The target is the transcription factor CBF/NF-Y/archaeal histone domain-containing protein from Glycine subgen. Soja, possibly just one domain of it.

Target sequence: MLPQEQDRFLPIVNVSHIMKKVMPANAKILKYFINFITGEASNKCQREKRKTINGDDLLWVMTTLGFEDYVEPLKGYL

Starting antibody heavy (HC) and light (LC) variable domains, each numbered sequentially: VH: QVQLQESGPGLVEPSGTLSLTCAVSGGSITLFTLWTWVRQTPGTGLEWIGEIFNEERIDYNPSLKSRVTISVDKSKNQFSLKLSSVIAADTAAYYCARLDLKSKFKEYWGQGTLVTVSS VL: DIQMTQSPSSLSASVGDRVSITCRASQNIDDDLNWYQQKPGKAPKLLINAANTLQSGVPSRVSGSGSGTDFTLTISSLQSEDFATYYCQQVYSDSYTFGQGTKVEIK

Structure prediction before any mutation:
């Protein structure tokens, strides 16, 4: 089952604010981290032949990379 | 459990190159870790030298940027600092530090190593 | 560079005292402010990041507050292990800078 293309779209600036609530790194490190996970989510999206990443793509990438402790708290904001 | 140890020559001649290595034990150099060099003198206090994040993003203190190189060697589990064209003001205790984003931001420091630039 | 000004530069206190250390940034740094503790002969130890987030293992008597330019580290009831030098650090700009330190001494 493919996720809907526009379901749960999040601009990067909103992801940064939400991420800081669960991961209190400085803005530079958060920006780099978010760009990395967004890039991985985009690769996942392209492999699934979808045009737009969503919040579930980001959470999947975080789980896959070993950040599962942050996934449940982050869901409350997405 | 993660331990960091700085090593290198304790005495460097003026205009020479300060070269330090931070050896990591009890863990490995991985993605999403931040590696930092900091130095300290009684006169100037703590000074951030630079950092490398995720093995690829390097940032340097602008006041040192023309003279400083930071690198990671994963095969040796080592994090390195080189500071060229040293002067007396570069005499300091040098510390390496590690922060892992996955480990609740626990920050580990080496014990520090004193480097003296002979006058 | 963003200047970080700590005050006082030193203070004397007794066990059980409430102590506060201030840190002022020369410009807005949002909440990108760390607090470190350092004892003689030891590396600095991170106590607080993001102005008010305590590191694991730091006792609850230690707290941080503030945002923008004015920040405070508070120890609500000083213990013998709290006698040390404290540093703030901004991590907002491209050049992270520390305050010059506040030495907390036993009276």
């Amino acid at each position: 089952m493919l996720p809907q293309e526009q379901d749960r779209f999040l601009p990067i600036v909103n992801v940064s604010h939400i991420m800081k609530k669960v991961m209190p790194a400085n803005a530079k490190i958060l920006k780099y981290f978010i760009n990395f996970i967004t890039g991985e989510a985009s690769n996942k999206c392209q492999r699934e032949k979808r045009k737009t990443i969503n919040g579930d793509d980001l959470l999947w990438v975080m789980t896959t990379l070993g950040f599962e402790d942050y996934v449940e708290p982050l869901k409350g904001y997405l | 459990q993660v331990q960091l140890q700085e090593s290198g020559p304790g005495l460097v001649e003026p205009s020479g190159t300060l070269s330090l290595t931070c050896a990591v034990s009890g863990g490995s150099i991985t993605l999403f870790t931040l590696w930092t060099w900091v130095r300290q003198t009684p006169g100037t206090g703590l000074e951030w030298i630079g950092e490398i994040f995720n093995e690829e993003r390097i940032d340097y203190n602008p006041s040192l940027k023309s003279r400083v190189t930071i690198s990671v060697d994963k095969s040796k589990n080592q994090f390195s600092l080189k500071l060229s064209s040293v002067i007396a003001a570069d005499t300091a205790a040098y510390y390496c530090a590690r922060l892992d984003l996955k480990s609740k931001f626990k920050e580990y420091w080496g014990q520090g190593t004193l480097v003296t630039v002979s006058s | 560079d963003i200047q970080m000004t700590q005050s006082p530069s030193s203070l004397s206190a007794s066990v059980g005292d409430r102590v506060s250390i201030t840190c002022r940034a020369s410009q807005n740094i949002d909440d990108d402010l760390n607090w470190y503790q350092q004892k003689p002969g030891k590396a600095p130890k991170l106590l607080i990041n993001a102005a008010n987030t305590l590191q694991s293992g730091v006792p609850s008597r230690v707290s941080g507050s503030g945002s923008g330019t004015d920040f405070t580290l508070t120890i609500s009831s000083l213990q013998s292990e709290d006698f040390a030098t404290y540093y703030c650090q901004q991590v907002y700009s491209d050049s992270y800078t520390f305050g010059q330190g506040t030495k907390v001494e036993i009276k």

All structures and effects on binding described here are computed predictions, not measurements.

Does HC Glu51Trp/Glu56Tyr with LC Tyr96Trp make the binder–target association less stable?

Result: Yes, predicted association is far less stable, so the starting design remains the baseline. Originally, HC Glu51 forms a salt bridge with target Lys28, LC Tyr96 hydrogen-bonds to target Asn26 and Lys28, and HC Glu56 hydrogen-bonds to target Tyr32. The variant cannot be placed reliably on the target, leaving its contacts unknown. Lost charge pairing and added bulk are plausible causes.

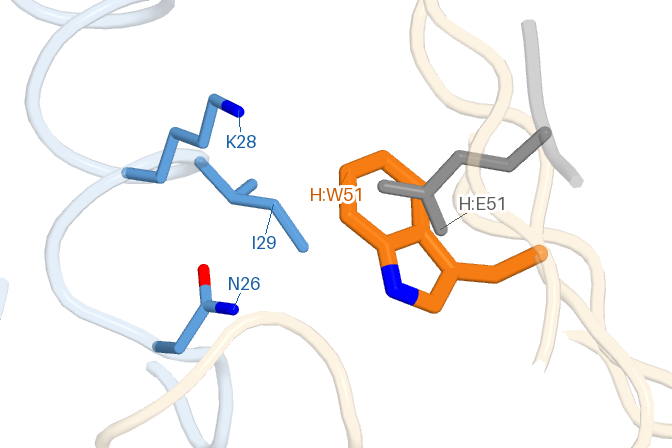
HC Glu51Trp near target Asn26, Lys28 and Ile29, with the old side chain gray, the new one orange and target residues blue. Dashes in these pictures mark polar contacts in a single prediction; a bond that most other predictions lack is treated as absent in the text.

Is the effect of HC Phe32Ser with LC Tyr96Ile on affinity positive, negative, or null?

Result: Negative, as predicted against the baseline, which stays. HC Phe32 rests on a hydrophobic patch of target Phe33, Phe36, Leu65 and Phe67, whereas the small serine reaches only Phe67. LC Ile96 lacks tyrosine's hydrogen bonds and merely grazes target Lys28. The binder shifts position, and its new contacts apparently fail to compensate.

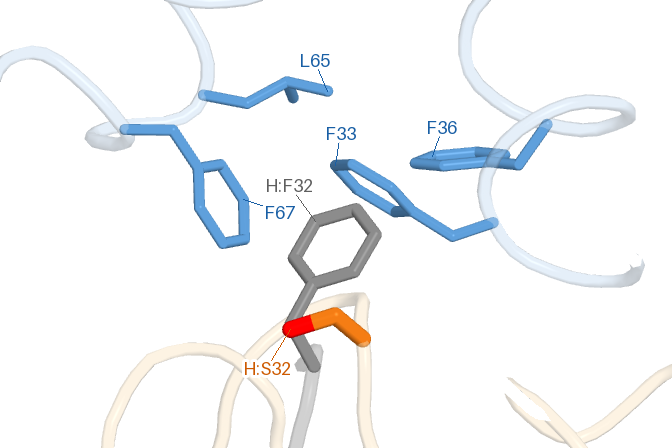
HC Phe32Ser near target Phe33, Phe36, Leu65 and Phe67.

Quick sanity check on HC Lys104Arg/Phe105Leu: gain, loss, or wash?

Result: A predicted gain, and this variant becomes the baseline. In CDR-H3, Lys104 hardly reaches target Tyr70. Arginine lies against that residue, hydrogen-bonds to it through its own main chain, and also bonds to the backbone of target Asp69. HC Leu105 keeps phenylalanine's contacts with target Met23, Pro24 and Ala25 but gives up Tyr70. Arginine's reach and extra hydrogen-bond donors may explain the gain, though the swaps are not tested separately.

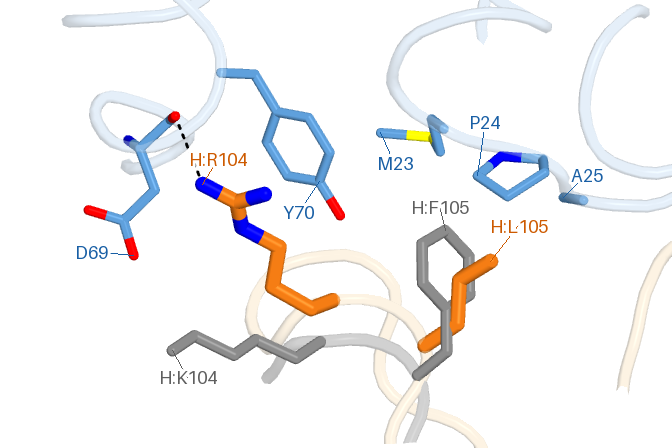
HC Lys104Arg/Phe105Leu near target Met23, Pro24, Ala25, Asp69 and Tyr70.

Judge the HC Arg57Lys/Lys102Arg variant: does binding to the target drop?

Result: No, modelled binding holds steady, and the baseline is unchanged. HC Lys57 still touches target Tyr32 but no longer sits close to the like charge of target Lys28. HC Arg102 reproduces lysine's hydrogen bond to the target Leu65 backbone and its contacts with Gly66 and Phe67. Either long, basic side chain seems to serve.

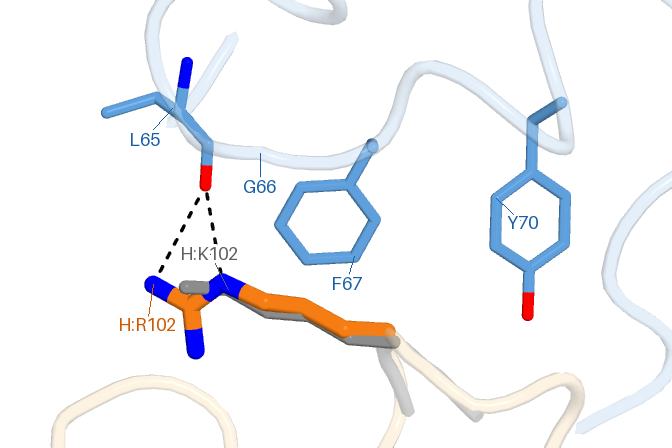
HC Lys102Arg near target Leu65, Gly66, Phe67 and Tyr70.

Does LC Asp32Tyr/Gln55Arg make the association less stable?

Result: No, it is predicted to become more stable, and both swaps join the baseline. In CDR-L1, Asp32 forms a salt bridge with target Lys20 and touches Asn26. Tyrosine trades that bridge for packing across Lys20, Asn26 and Ala27. Nearby hydrogen bonds rearrange: LC Val91 switches from target Asn26 to Ala27, and LC Asp94 replaces LC Tyr96 in bonding to target Lys28. LC residue 55 has no consistent contact in either form, so the broad ring is the likelier, though unproven, contributor.

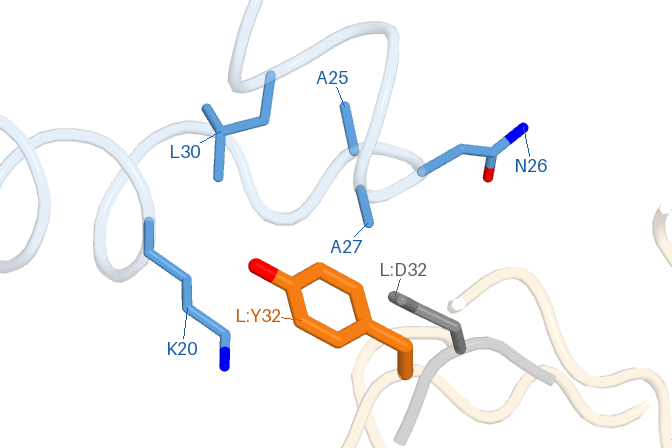
LC Asp32Tyr near target Lys20, Ala25, Asn26, Ala27 and Leu30.

Is the effect of LC Asn34Thr/Tyr96His on affinity positive, negative, or null?

Result: The predicted effect is negative, so neither swap is kept. LC Thr34 loses asparagine's faint contact with target Asn26. LC His96 still touches Asn26, but loses tyrosine's hydrogen bond to it and the packing against target Lys28. The shorter ring may be unable to span both residues.

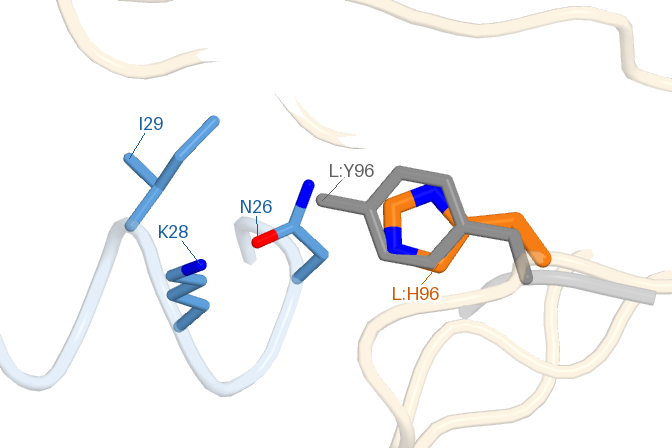
LC Tyr96His near target Asn26, Lys28 and Ile29.

Quick check on HC Phe53Asn/Asp59Ala/Leu105Phe: gain, loss, or wash?

Result: A large predicted loss, and the baseline stands. In CDR-H2, Phe53 packs against target Ile29 and Tyr32, while asparagine only brushes Ile29. HC Ala59 forfeits a salt bridge to target Lys28, although LC Asp94 gains one. Restoring HC Phe105 keeps the same target partners as leucine, which points to the CDR-H2 swaps as the likelier cause.

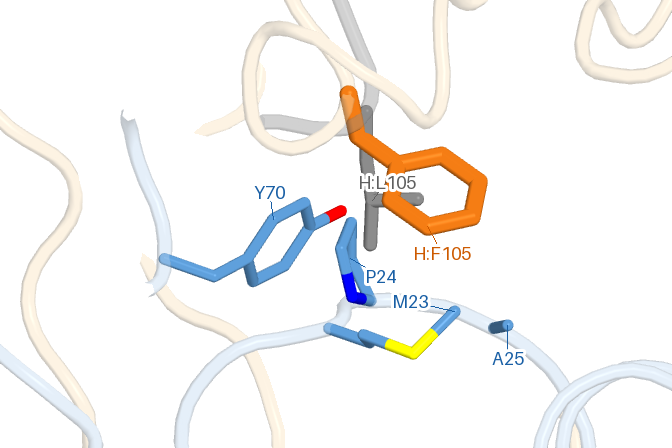
HC Leu105Phe near target Met23, Pro24, Ala25 and Tyr70.

Judge the variant pairing HC Leu101Tyr with LC Tyr32Leu: does binding drop?

Result: Yes, predicted binding drops sharply, and the variant is set aside. HC Leu101 nestles among target Met23, Ile29, Phe33 and Phe67. Tyrosine picks up Ala25 but loses both phenylalanines, suggesting a poor fit. LC Leu32 keeps only target Ala27, giving up Lys20 and Asn26.

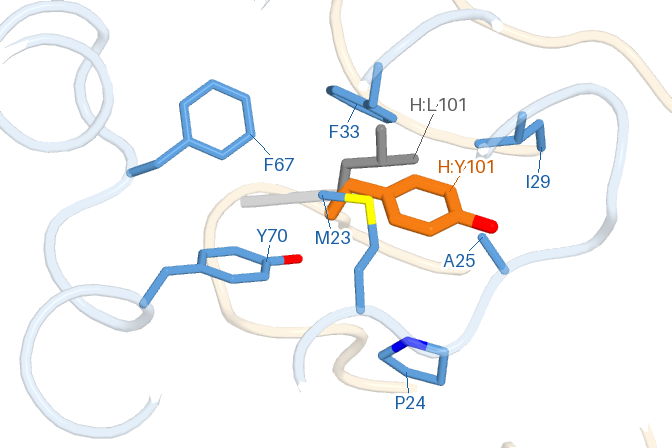
HC Leu101Tyr near target Met23, Pro24, Ala25, Ile29, Phe33, Phe67 and Tyr70.

Does HC Leu34Val/Arg57Lys with LC Thr53Asn make the association less stable?

Result: No, computed stability rises, making this the new baseline. HC Val34 touches target Ile29 as leucine does, and LC Asn53 skims target Pro24 as threonine does. HC Lys57 settles against target Tyr32, which arginine only grazes in the outgoing baseline, but the same swap appeared earlier in a neutral variant. With two hydrogen bonds lost elsewhere, the contacts do not clearly explain the gain.

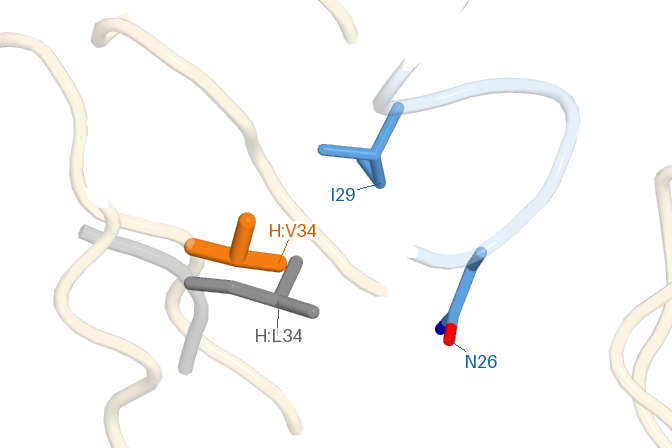
HC Leu34Val near target Asn26 and Ile29.

Is the effect of HC Lys102Arg/Glu107Gln on affinity positive, negative, or null?

Result: Null in the prediction, so the baseline stays. HC Arg102 again matches lysine's contacts with target Leu65, Gly66 and Phe67, and HC residue 107 stays off the interface. HC Glu56 loses its hydrogen bond to target Tyr32 at no evident cost, suggesting that this bond alone is not decisive.

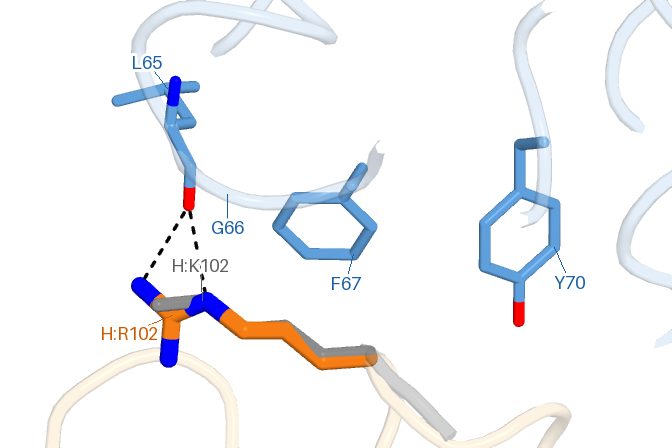
HC Lys102Arg near target Leu65, Gly66, Phe67 and Tyr70.

Quick check on HC Val34Tyr/Phe53Arg: gain, loss, or wash?

Result: A large computed loss, and neither swap carries forward. HC Tyr34 touches target Ile29 as valine does, while HC Arg53 keeps target Tyr32 but loses Ile29. A charge probably suits this hydrophobic surface poorly, and the bulkier tyrosine may crowd it.

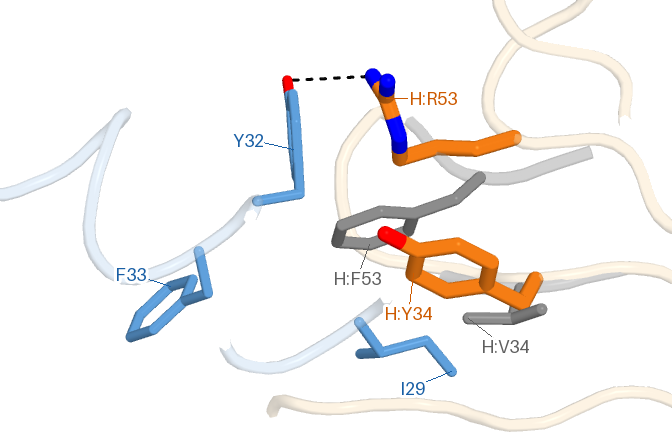
HC Val34Tyr/Phe53Arg near target Ile29, Tyr32 and Phe33.

Judge the HC Leu101Ile/Leu105Pro variant: does binding drop?

Result: Yes, modelled binding drops, leaving the baseline in place. HC Ile101 loses target Ile29, and HC Pro105 abandons target Met23, Pro24 and Ala25. The salt bridge from HC Glu51 to target Lys28 also disappears. Proline's restricted backbone may reshape CDR-H3.

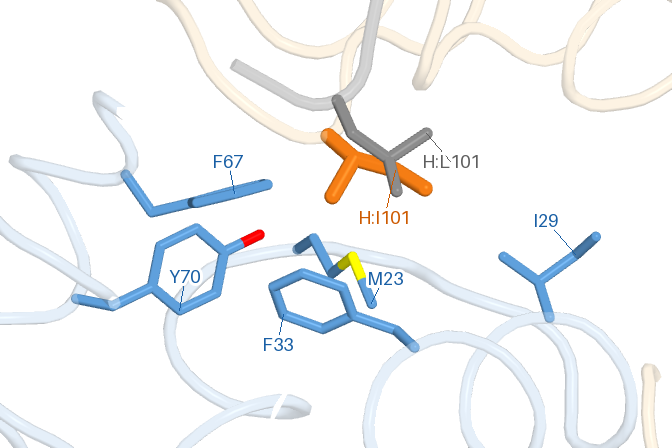
HC Leu101Ile near target Met23, Ile29, Phe33, Phe67 and Tyr70.

Does HC Leu101Ile with LC Asn34Ser make the association less stable?

Result: Yes, predicted association weakens, so the baseline is retained. This time HC Ile101 keeps target Met23 and Ile29 but loses Phe33 and Phe67. LC Ser34 loses asparagine's marginal contact with target Asn26. In both of its variants, isoleucine covers only part of leucine's pocket, perhaps because it branches closer to the backbone.

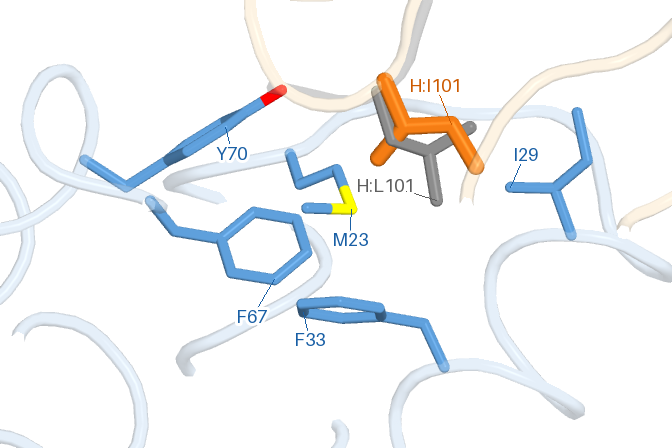
HC Leu101Ile near target Met23, Ile29, Phe33, Phe67 and Tyr70.

Is the effect of HC Leu101Glu with LC Asn53Arg on affinity positive, negative, or null?

Result: Strongly negative in the prediction, and the baseline holds. HC Glu101 keeps the main-chain hydrogen bond to target Tyr70 but loses Met23 and Phe33. LC Arg53 goes from asparagine's slight contact with target Pro24 to hydrogen bonds with the target Lys20 and Lys21 backbones. The cost of putting a carboxylate in a hydrophobic pocket probably outweighs those bonds.

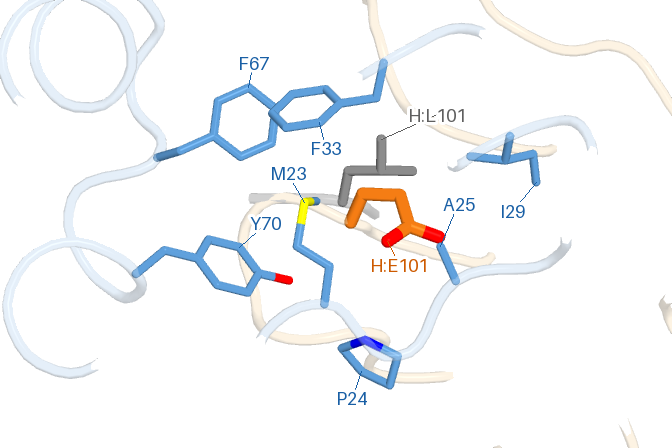
HC Leu101Glu near target Met23, Pro24, Ala25, Ile29, Phe33, Phe67 and Tyr70.

Quick check on HC Phe53Gly/Asp59Leu: gain, loss, or wash?

Result: A large predicted loss, so the baseline is unchanged. HC Gly53 has no side chain to cover target Ile29 and Tyr32. HC Leu59 still touches target Lys28 but cannot pair with its charge. Either loss could be responsible.

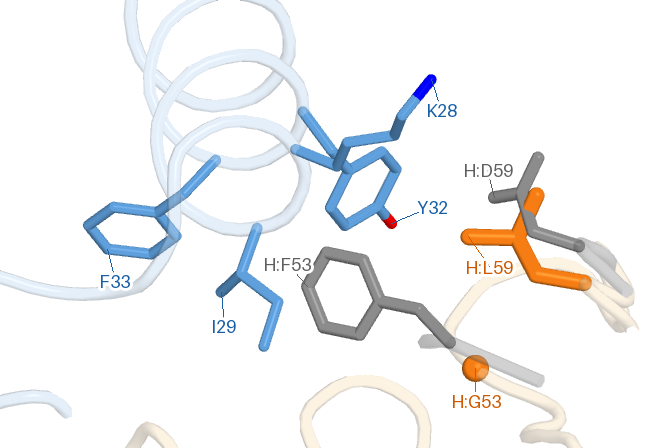
HC Phe53Gly/Asp59Leu near target Lys28, Ile29, Tyr32 and Phe33.

The best design overall carries HC Leu34Val/Arg57Lys/Lys104Arg/Phe105Leu and LC Asp32Tyr/Thr53Asn/Gln55Arg. It has a confidently modelled interface and is predicted to bind far better than the starting design.

Final sequences: VH: QVQLQESGPGLVEPSGTLSLTCAVSGGSITLFTVWTWVRQTPGTGLEWIGEIFNEEKIDYNPSLKSRVTISVDKSKNQFSLKLSSVIAADTAAYYCARLDLKSRLKEYWGQGTLVTVSS VL: DIQMTQSPSSLSASVGDRVSITCRASQNIDDYLNWYQQKPGKAPKLLINAANNLRSGVPSRVSGSGSGTDFTLTISSLQSEDFATYYCQQVYSDSYTFGQGTKVEIK

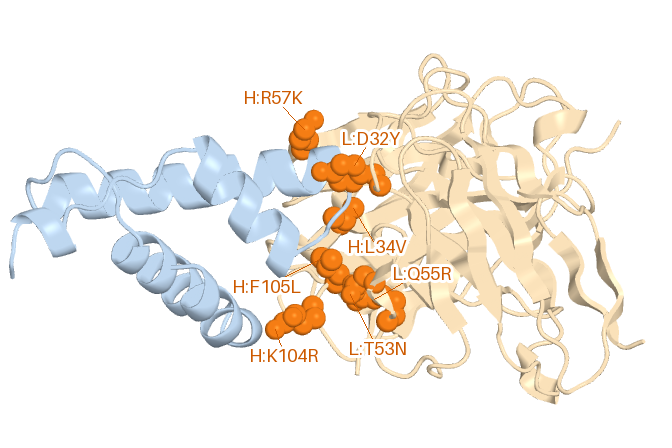
The whole final complex, with the target pale blue, the binder pale orange and side chains that differ from the start as orange spheres.

Because every variant combines swaps, the lessons for single positions are inferences. The predictions favor close hydrophobic coverage of the target: HC Leu101 among Met23, Ile29, Phe33 and Phe67, HC Phe32 on the patch including Phe36 and Leu65, HC Phe53 across Ile29 and Tyr32, and HC Leu105 along Met23 to Ala25.

Around these, they favor acidic HC Glu51 and Asp59 facing target Lys28, LC Tyr96 spanning target Asn26 and Lys28, and LC Tyr32 over target Lys20, Asn26 and Ala27. HC Arg104 suits target Asp69 and Tyr70, and either lysine or arginine at HC 102 reaches the target Leu65 backbone.

The predictions argue against replacing HC Leu101, even with isoleucine, putting small or charged residues in place of the contacting aromatics, removing the acids beside target Lys28, and placing proline at HC 105.